Interface variants of a minibinder against a YdhG-like domain-containing protein

The starting design was a 71-residue minibinder that laid two helices across helical and loop segments of a YdhG-like domain-containing protein from Actinomycetes. All structures and binding changes described here were computed with a model, and none was measured.

Target sequence: MSGQPRSRSHDGWETGDVGGDWVAHRTEAARVQAERLRARQDAVHAQAEGLLAEFLPVVAAHGPQPEPLRVRGYGGRGEARTPLKGWYLRFDRTAALATDGRFYMLIAPLSALDRLRGVRPAPARPPMVLGEGGKDGESVELPIALERVLPGWRDLA

Starting design: SAREGFRRNLARFLAYKGRLLREHIERVRRKAEAQGGLSRQQMRMAKQKHADMVDEIRKNARNYRKSYAAA

Structure prediction before any mutation:
Amino acid sequence: MSGQPRSRSHDGWETGDVGGDWVAHRTEAARVQAERLRARQDAVHAQAEGLLAEFLPVVAAHGPQPEPLRVRGYGGRGEARTPLKGWYLRFDRTAALATDGRFYMLIAPLSALDRLRGVRPAPARPPMVLGEGGKDGESVELPIALERVLPGWRDLA
Amino acid sequence: SAREGFRRNLARFLAYKGRLLREHIERVRRKAEAQGGLSRQQMRMAKQKHADMVDEIRKNARNYRKSYAAA
Repeated sequence: MSGQPRSRSHDGWETGDVGGDWVAHRTEAARVQAERLRARQDAVHAQAEGLLAEFLPVVAAHGPQPEPLRVRGYGGRGEARTPLKGWYLRFDRTAALATDGRFYMLIAPLSALDRLRGVRPAPARPPMVLGEGGKDGESVELPIALERVLPGWRDLA
Repeated sequence: SAREGFRRNLARFLAYKGRLLREHIERVRRKAEAQGGLSRQQMRMAKQKHADMVDEIRKNARNYRKSYAAA
């Protein structure tokens, strides 16, 4: 977080070079806050990843057959095929767990060529709340989304 | 048996999704009552969401039946 060198070097208690020292303190505070935010986000992602790791063997053994996954275009503008199979986690089909055990966001801008030849999406780190997506699409907590795919799945584990 | 397990899981799935569909219908009804009806856009969106939910249920039920058939 420390930025570039700053001119300073008055005594630490007076005003002469206070701007340099004060900026260095604010830069360090910003760095600490950014690190805390990243750690919190990582913890949420790790929680979601752990939950999906628990779910995968159960749904594979006891749930519906995985289906071909498609990427939806924004505003309902078409779909593109993918080489993936899995289970959609939202009714609007914008998020899924694939059979490879990875999570995918399945909404993207699609060119006409994408719709014709398909796309290969990159996996994403799952959130604990699925829902940044559509108007009137409700957010759904990940545990609830999993219950929607295979109700009572924890009792089947 | 594995087949009986898939049948039970399908039934549980259908019951759960039926409840969610009923909740959607009730939410739309309450919204209409609260505001004296729905606009044309609101009605279109509610109908589309209903259709999407039904379609998702049908597709997932098919996939459960495939698991049953494969067991």

Residues belong to the binder unless identified as the target's. On helix 1, F6 and N9 met target H62 at the end of a helix, while Y16, K17 and L20 gathered around target R148. On helix 2, K49, D52, M53 and E56 surrounded the target loop residue F91. Farther along, N63, Y64, K66 and S67 followed the target loop G63–Q65. Each variant was made from, and compared with, the best design up to that point, called the working design.

(1) M45N with N63Q was predicted to impair binding severely. M45 had only grazed target D136, whereas N63 had rested against target P64 and Q65, sharing a main-chain hydrogen bond with the latter. Glutamine keeps the amide but extends it by one carbon, which may have fitted this loop poorly. The variant could not be placed reliably on the target, so the cause remained uncertain.

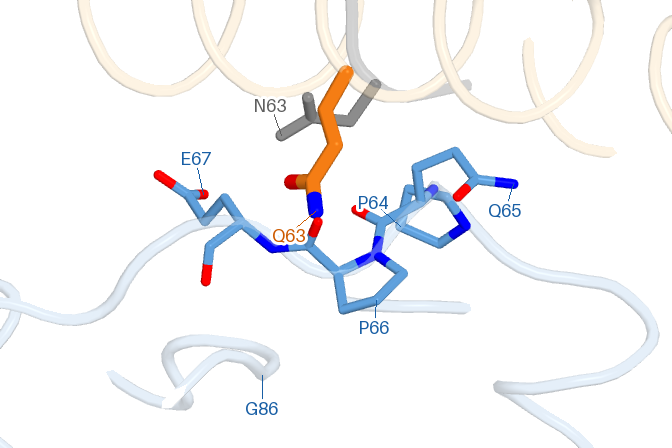
N63Q, overlaid on the earlier pose, with the old side chain gray, the new one orange, and target P64, Q65 and P66 blue. Here and below, any dashes link polar atoms that lie close in one sampled model; the discussion ignores those that don't recur across predictions.

(2) With R12V and F13W, the modelled interaction became much weaker. R12 had lain against target P151, and F13 had brushed target R148, V149 and P151. Valine is shorter and less favorable in a helix, and tryptophan needs more room than phenylalanine. Either could have unsettled helix 1, but no dependable binding geometry emerged.

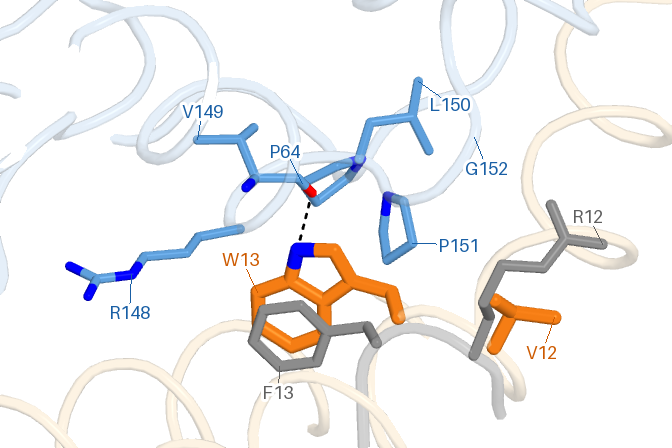
R12V and F13W beside target R148, V149, L150 and P151.

(3) The pair F6S and N9L was far inferior by the score. F6 had covered target A61 and H62, while N9 had hydrogen-bonded to the backbone of target H62 and touched target L150. The new pose was uncertain, but serine offers little packing surface and a leucine side chain cannot hydrogen-bond, so two neighboring attachments were probably weakened together.

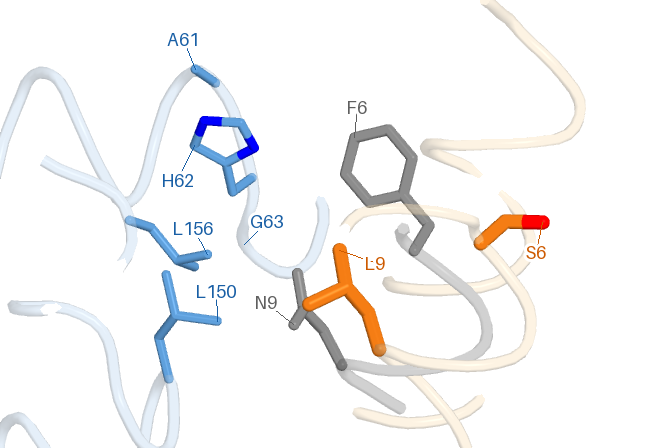
F6S and N9L near target A61, H62 and L150.

(4) Combining D52A with Y64F was predicted to be strongly deleterious. D52 had contacted target F91. Y64 had nestled among target G63, P64 and L150 and hydrogen-bonded to the backbone of target V149. Phenylalanine keeps the ring without the hydroxyl, so losing that bond was a plausible cost. Without a trustworthy pose, it could not be separated from the shortening of D52.

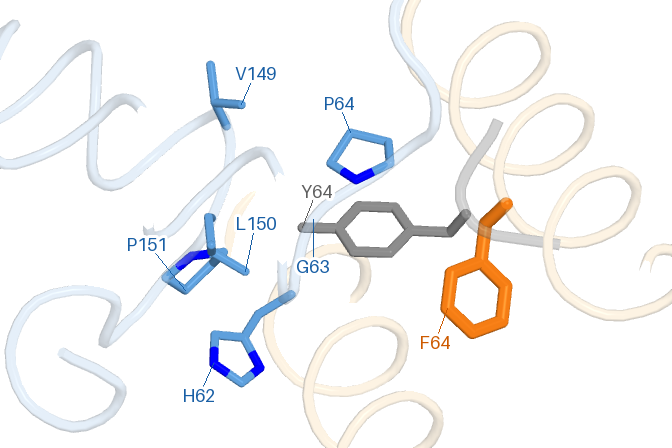
Y64F, superimposed on the earlier pose, among target G63, P64, V149 and L150.

(5) F6Y and R12F together greatly weakened the modelled interaction. The first added a hydroxyl to the ring that had met target A61 and H62. The second put a rigid aromatic group where a flexible, charged chain had met target P151. The binder's position became uncertain, leaving no new contacts to explain the loss.

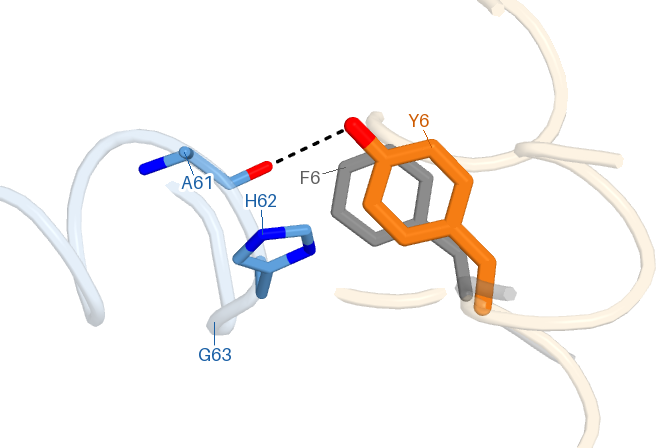
F6Y next to target A61, H62 and G63.

(6) A large loss of binding was predicted for Y64M with K66Q. Methionine lacks both the ring that had lain between target P64 and L150 and a hydroxyl to offer target V149. Glutamine removed a positive charge beside target Q65. Both mutations may have loosened the end of helix 2, although the model settled on no clear arrangement.

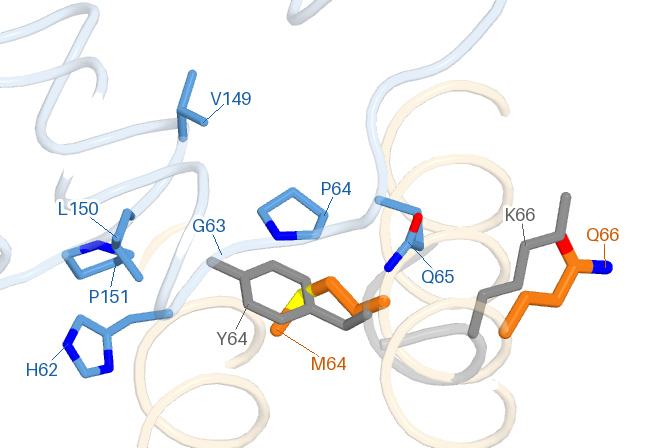
Y64M and K66Q, laid onto the earlier pose, with target P64, Q65, V149 and L150.

(7) The variant carrying D52N and N63A was markedly inferior by the score. D52N neutralized a side chain beside target F91, and N63A trimmed one that had leaned on target P64 and Q65. Alanine can still form a main-chain hydrogen bond, so any cost at position 63 more likely involved side-chain fit. No reliable complex was available to check this.

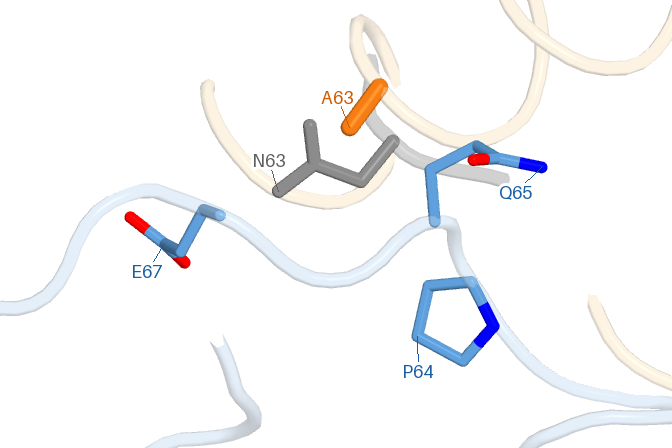
N63A, overlaid on the earlier pose, near target P64, Q65 and E67.

(8) L20V plus Y64N was predicted to impair binding greatly. Both mutations shortened contacting side chains, one at target R148 and the other at target G63, P64 and L150. Reduced packing from both helices was a possible explanation, though the variant's placement was unresolved.

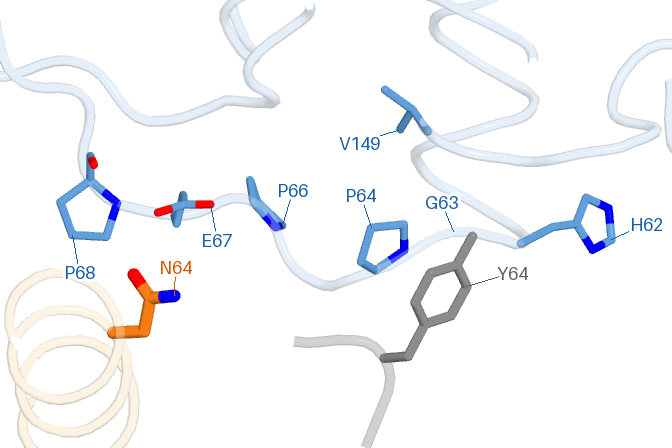
Y64N, set onto the earlier pose, with target H62, G63, P64 and V149.

(9) The modelled interaction grew weaker with F6H and M45R. H6 still touched target H62 but no longer target A61, and R45 formed no lasting contact where methionine had skimmed target D136. Elsewhere, L20 parted from target R148. The more polar ring may have suited its site less well, and the added positive charge found no steady partner.

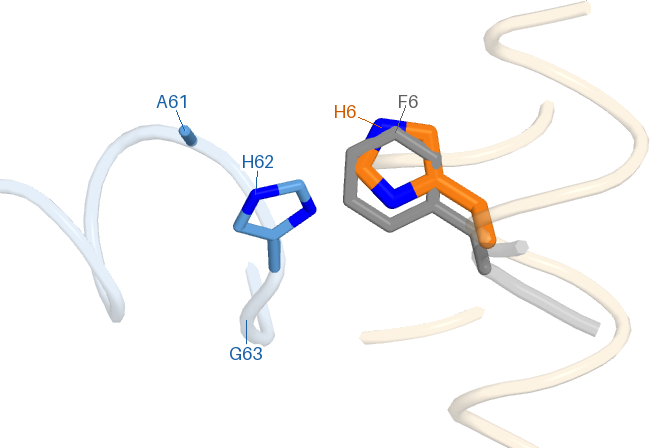
F6H alongside target A61, H62 and G63.

(10) R12L with Y64W was predicted to be highly deleterious. Leucine removed the charge and some of the reach of the residue at target P151. Tryptophan, although aromatic, is bulkier than tyrosine and places its hydrogen-bond donor differently, so it may have missed the backbone of target V149. The pose was too uncertain to confirm either effect.

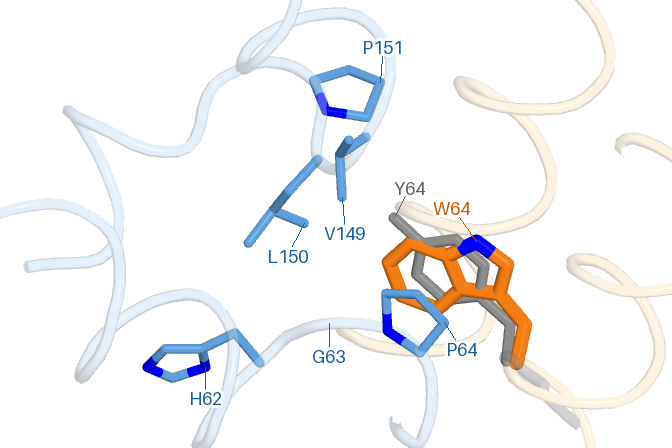
Y64W among target G63, P64, V149 and L150.

(11) By the score, F6Y with D52F was far inferior to the working design. Phenylalanine at position 52 could in principle have paired with the ring of target F91, but no credible complex was obtained. F6Y, beside target A61 and H62, had now appeared in two large losses. This cast suspicion on its hydroxyl, although a second mutation was present each time.

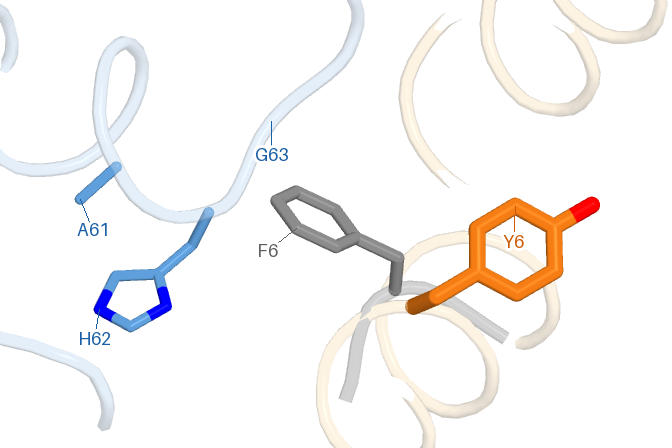
F6Y, superimposed on the earlier pose, beside target A61, H62 and G63.

(12) Q41R with E56F was predicted to improve binding greatly. E56 had touched only target F91, whereas F56 lay against both target F91 and R148. An aromatic ring can pack against another ring and along an arginine side chain without the cost of burying a charge. Position 41 made no persistent contact before or after, so F56 was the likelier contributor, though it was not tested alone. Elsewhere, D55 gained a salt bridge to target R93, while L20 lost contact with target R148 and K17 came close to that arginine's like charge. Both mutations were carried forward into the new working design.

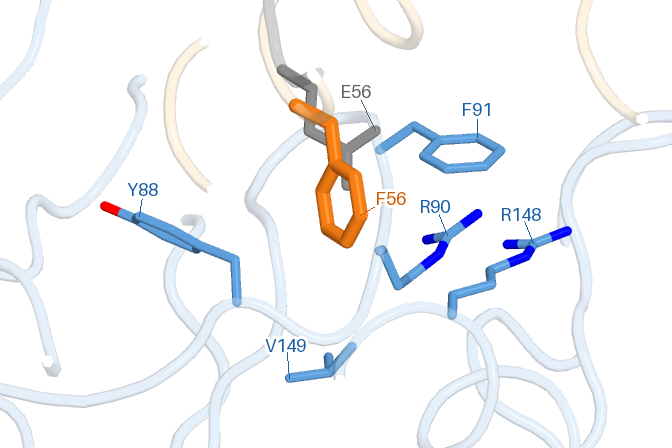
E56F with target Y88, F91, R148 and V149.

(13) K17N and M43L made the modelled interaction stronger. K17 had pressed a positive side chain against target R148, whereas neutral N17 hydrogen-bonded to that residue's backbone. Exchanging repulsion for a hydrogen bond plausibly explained the gain, since position 43 stayed out of steady contact, but an indirect effect of L43 was not excluded. L20 regained target R148 and F56 reached target V149, while F13 lost its packing against target P151. The working design took on both mutations.

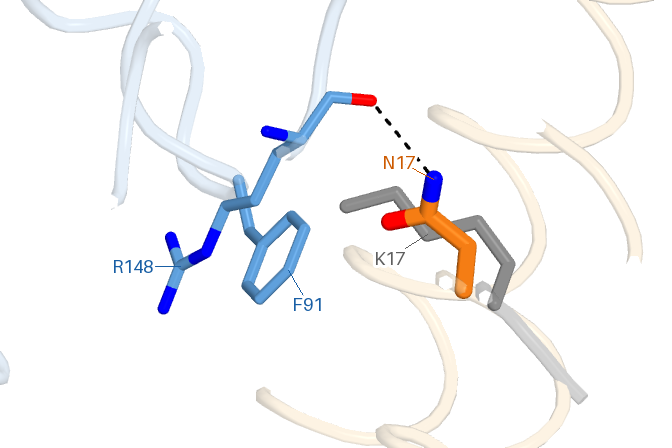
K17N near target F91 and R148.

(14) Y64V with S67Q was predicted to be roughly neutral. V64 retained only target P64, giving up target G63 and L150 and the hydrogen bond to target V149. Q67 kept the bond to the backbone of target G63 and traded hydrogen bonding with target Q65 for packing against target P64 and Q65. F13 shifted from target R148 to P151, and F6 lost target A61. Tyrosine was thus dispensable here, perhaps because Q67 compensated or because the earlier gains made the interface more tolerant. Neither mutation was kept.

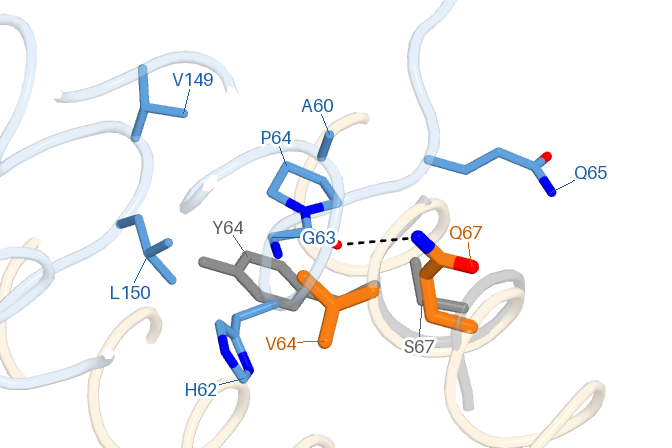
Y64V and S67Q by target G63, P64, Q65 and V149.

(15) Predicted binding was essentially unchanged by F6L and D52N. L6 held target H62 but not A61, and N52 held target F91 but not D92, which D52 touched in the working design. S67 also lost a hydrogen bond to target Q65. In this background, a nonaromatic hydrophobic residue at position 6 and an uncharged one at 52 appeared sufficient. The working design stayed as it was.

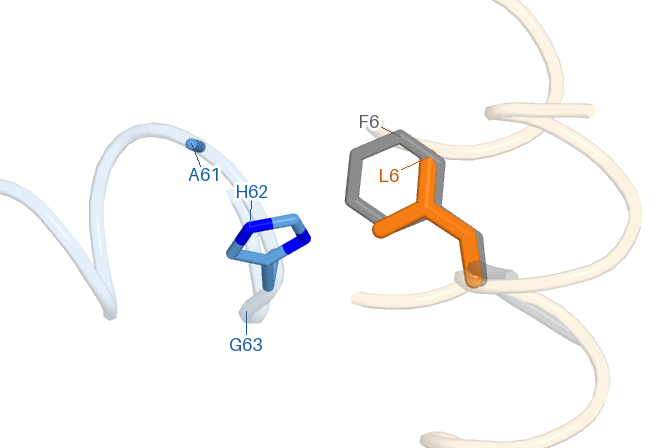
F6L beside target A61, H62 and G63.

(16) The K49R and D52N variant was about level with the working design by the score. K49 had scarcely reached target E138, whereas R49 lay against target F91 and E138 and formed salt bridges with target D136 and E138. However, it also approached the positive target R148. R41 lost the salt bridge to target D136 that it had by then acquired, and N52 again lacked the contact with target D92. These gains and losses may have cancelled, and the mutations were not adopted.

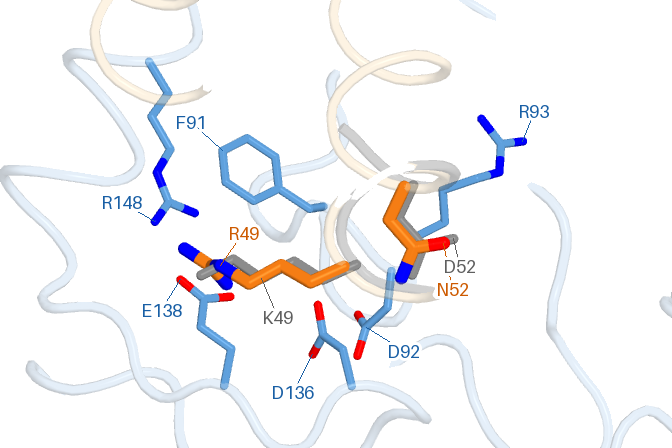
K49R and D52N with target F91, D92, D136, E138 and R148.

(17) R41K and F56Y left the modelled interaction about as strong as before. K41 preserved the salt bridge to target D136. Y56 stayed against target F91 and R148 and hydrogen-bonded to the backbones of target R148 and V149, but no longer packed against the latter. The new bonds may only have repaid the cost of removing a hydroxyl from water. The working design was retained.

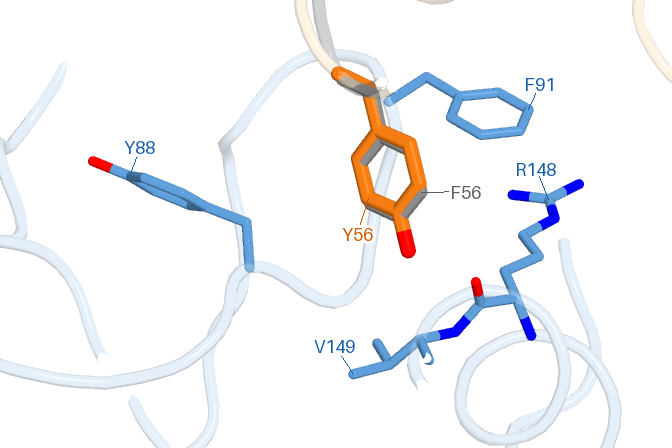
F56Y among target Y88, F91, R148 and V149.

The best design overall was variant 13, which carried K17N, Q41R, M43L and E56F. It was far superior to the starting design by the score, and its interface was predicted with confidence.

Final design: SAREGFRRNLARFLAYNGRLLREHIERVRRKAEAQGGLSRRQLRMAKQKHADMVDFIRKNARNYRKSYAAA

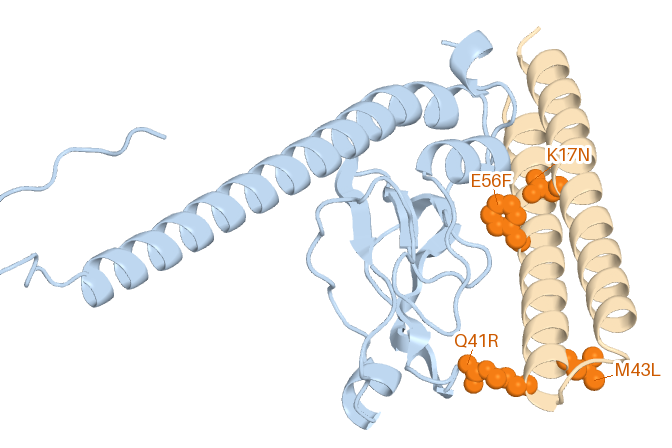
The final complex, with the target pale blue, the binder pale orange and the side chains that differ from the start as orange spheres.

Taken together, the predictions favored an aromatic side chain at position 56, either phenylalanine or tyrosine, spanning target F91 and R148. They also favored a neutral hydrogen-bonding residue at position 17, with F13, Y16 and L20 packed around target R148, and D52 and M53 against target F91. Complementary charges flanked this center, with arginine or lysine at position 41 facing target D136 and aspartate at 55 facing target R93. Further salt bridges from position 49 brought no net predicted gain.

Along target A61–Q65, the favored arrangement used a hydrophobic residue at position 6, phenylalanine or leucine, with N9, N63, Y64 and S67 hydrogen-bonding to the target backbone there or at target V149. Valine at 64 was tolerated alongside Q67 in the improved design. The predictions argued against glutamate at 56, lysine at 17 beside target R148, and more polar side chains at 6, and suggested caution in replacing N9, R12, N63 or Y64. Because every variant carried two mutations, these preferences for individual positions remained inferences.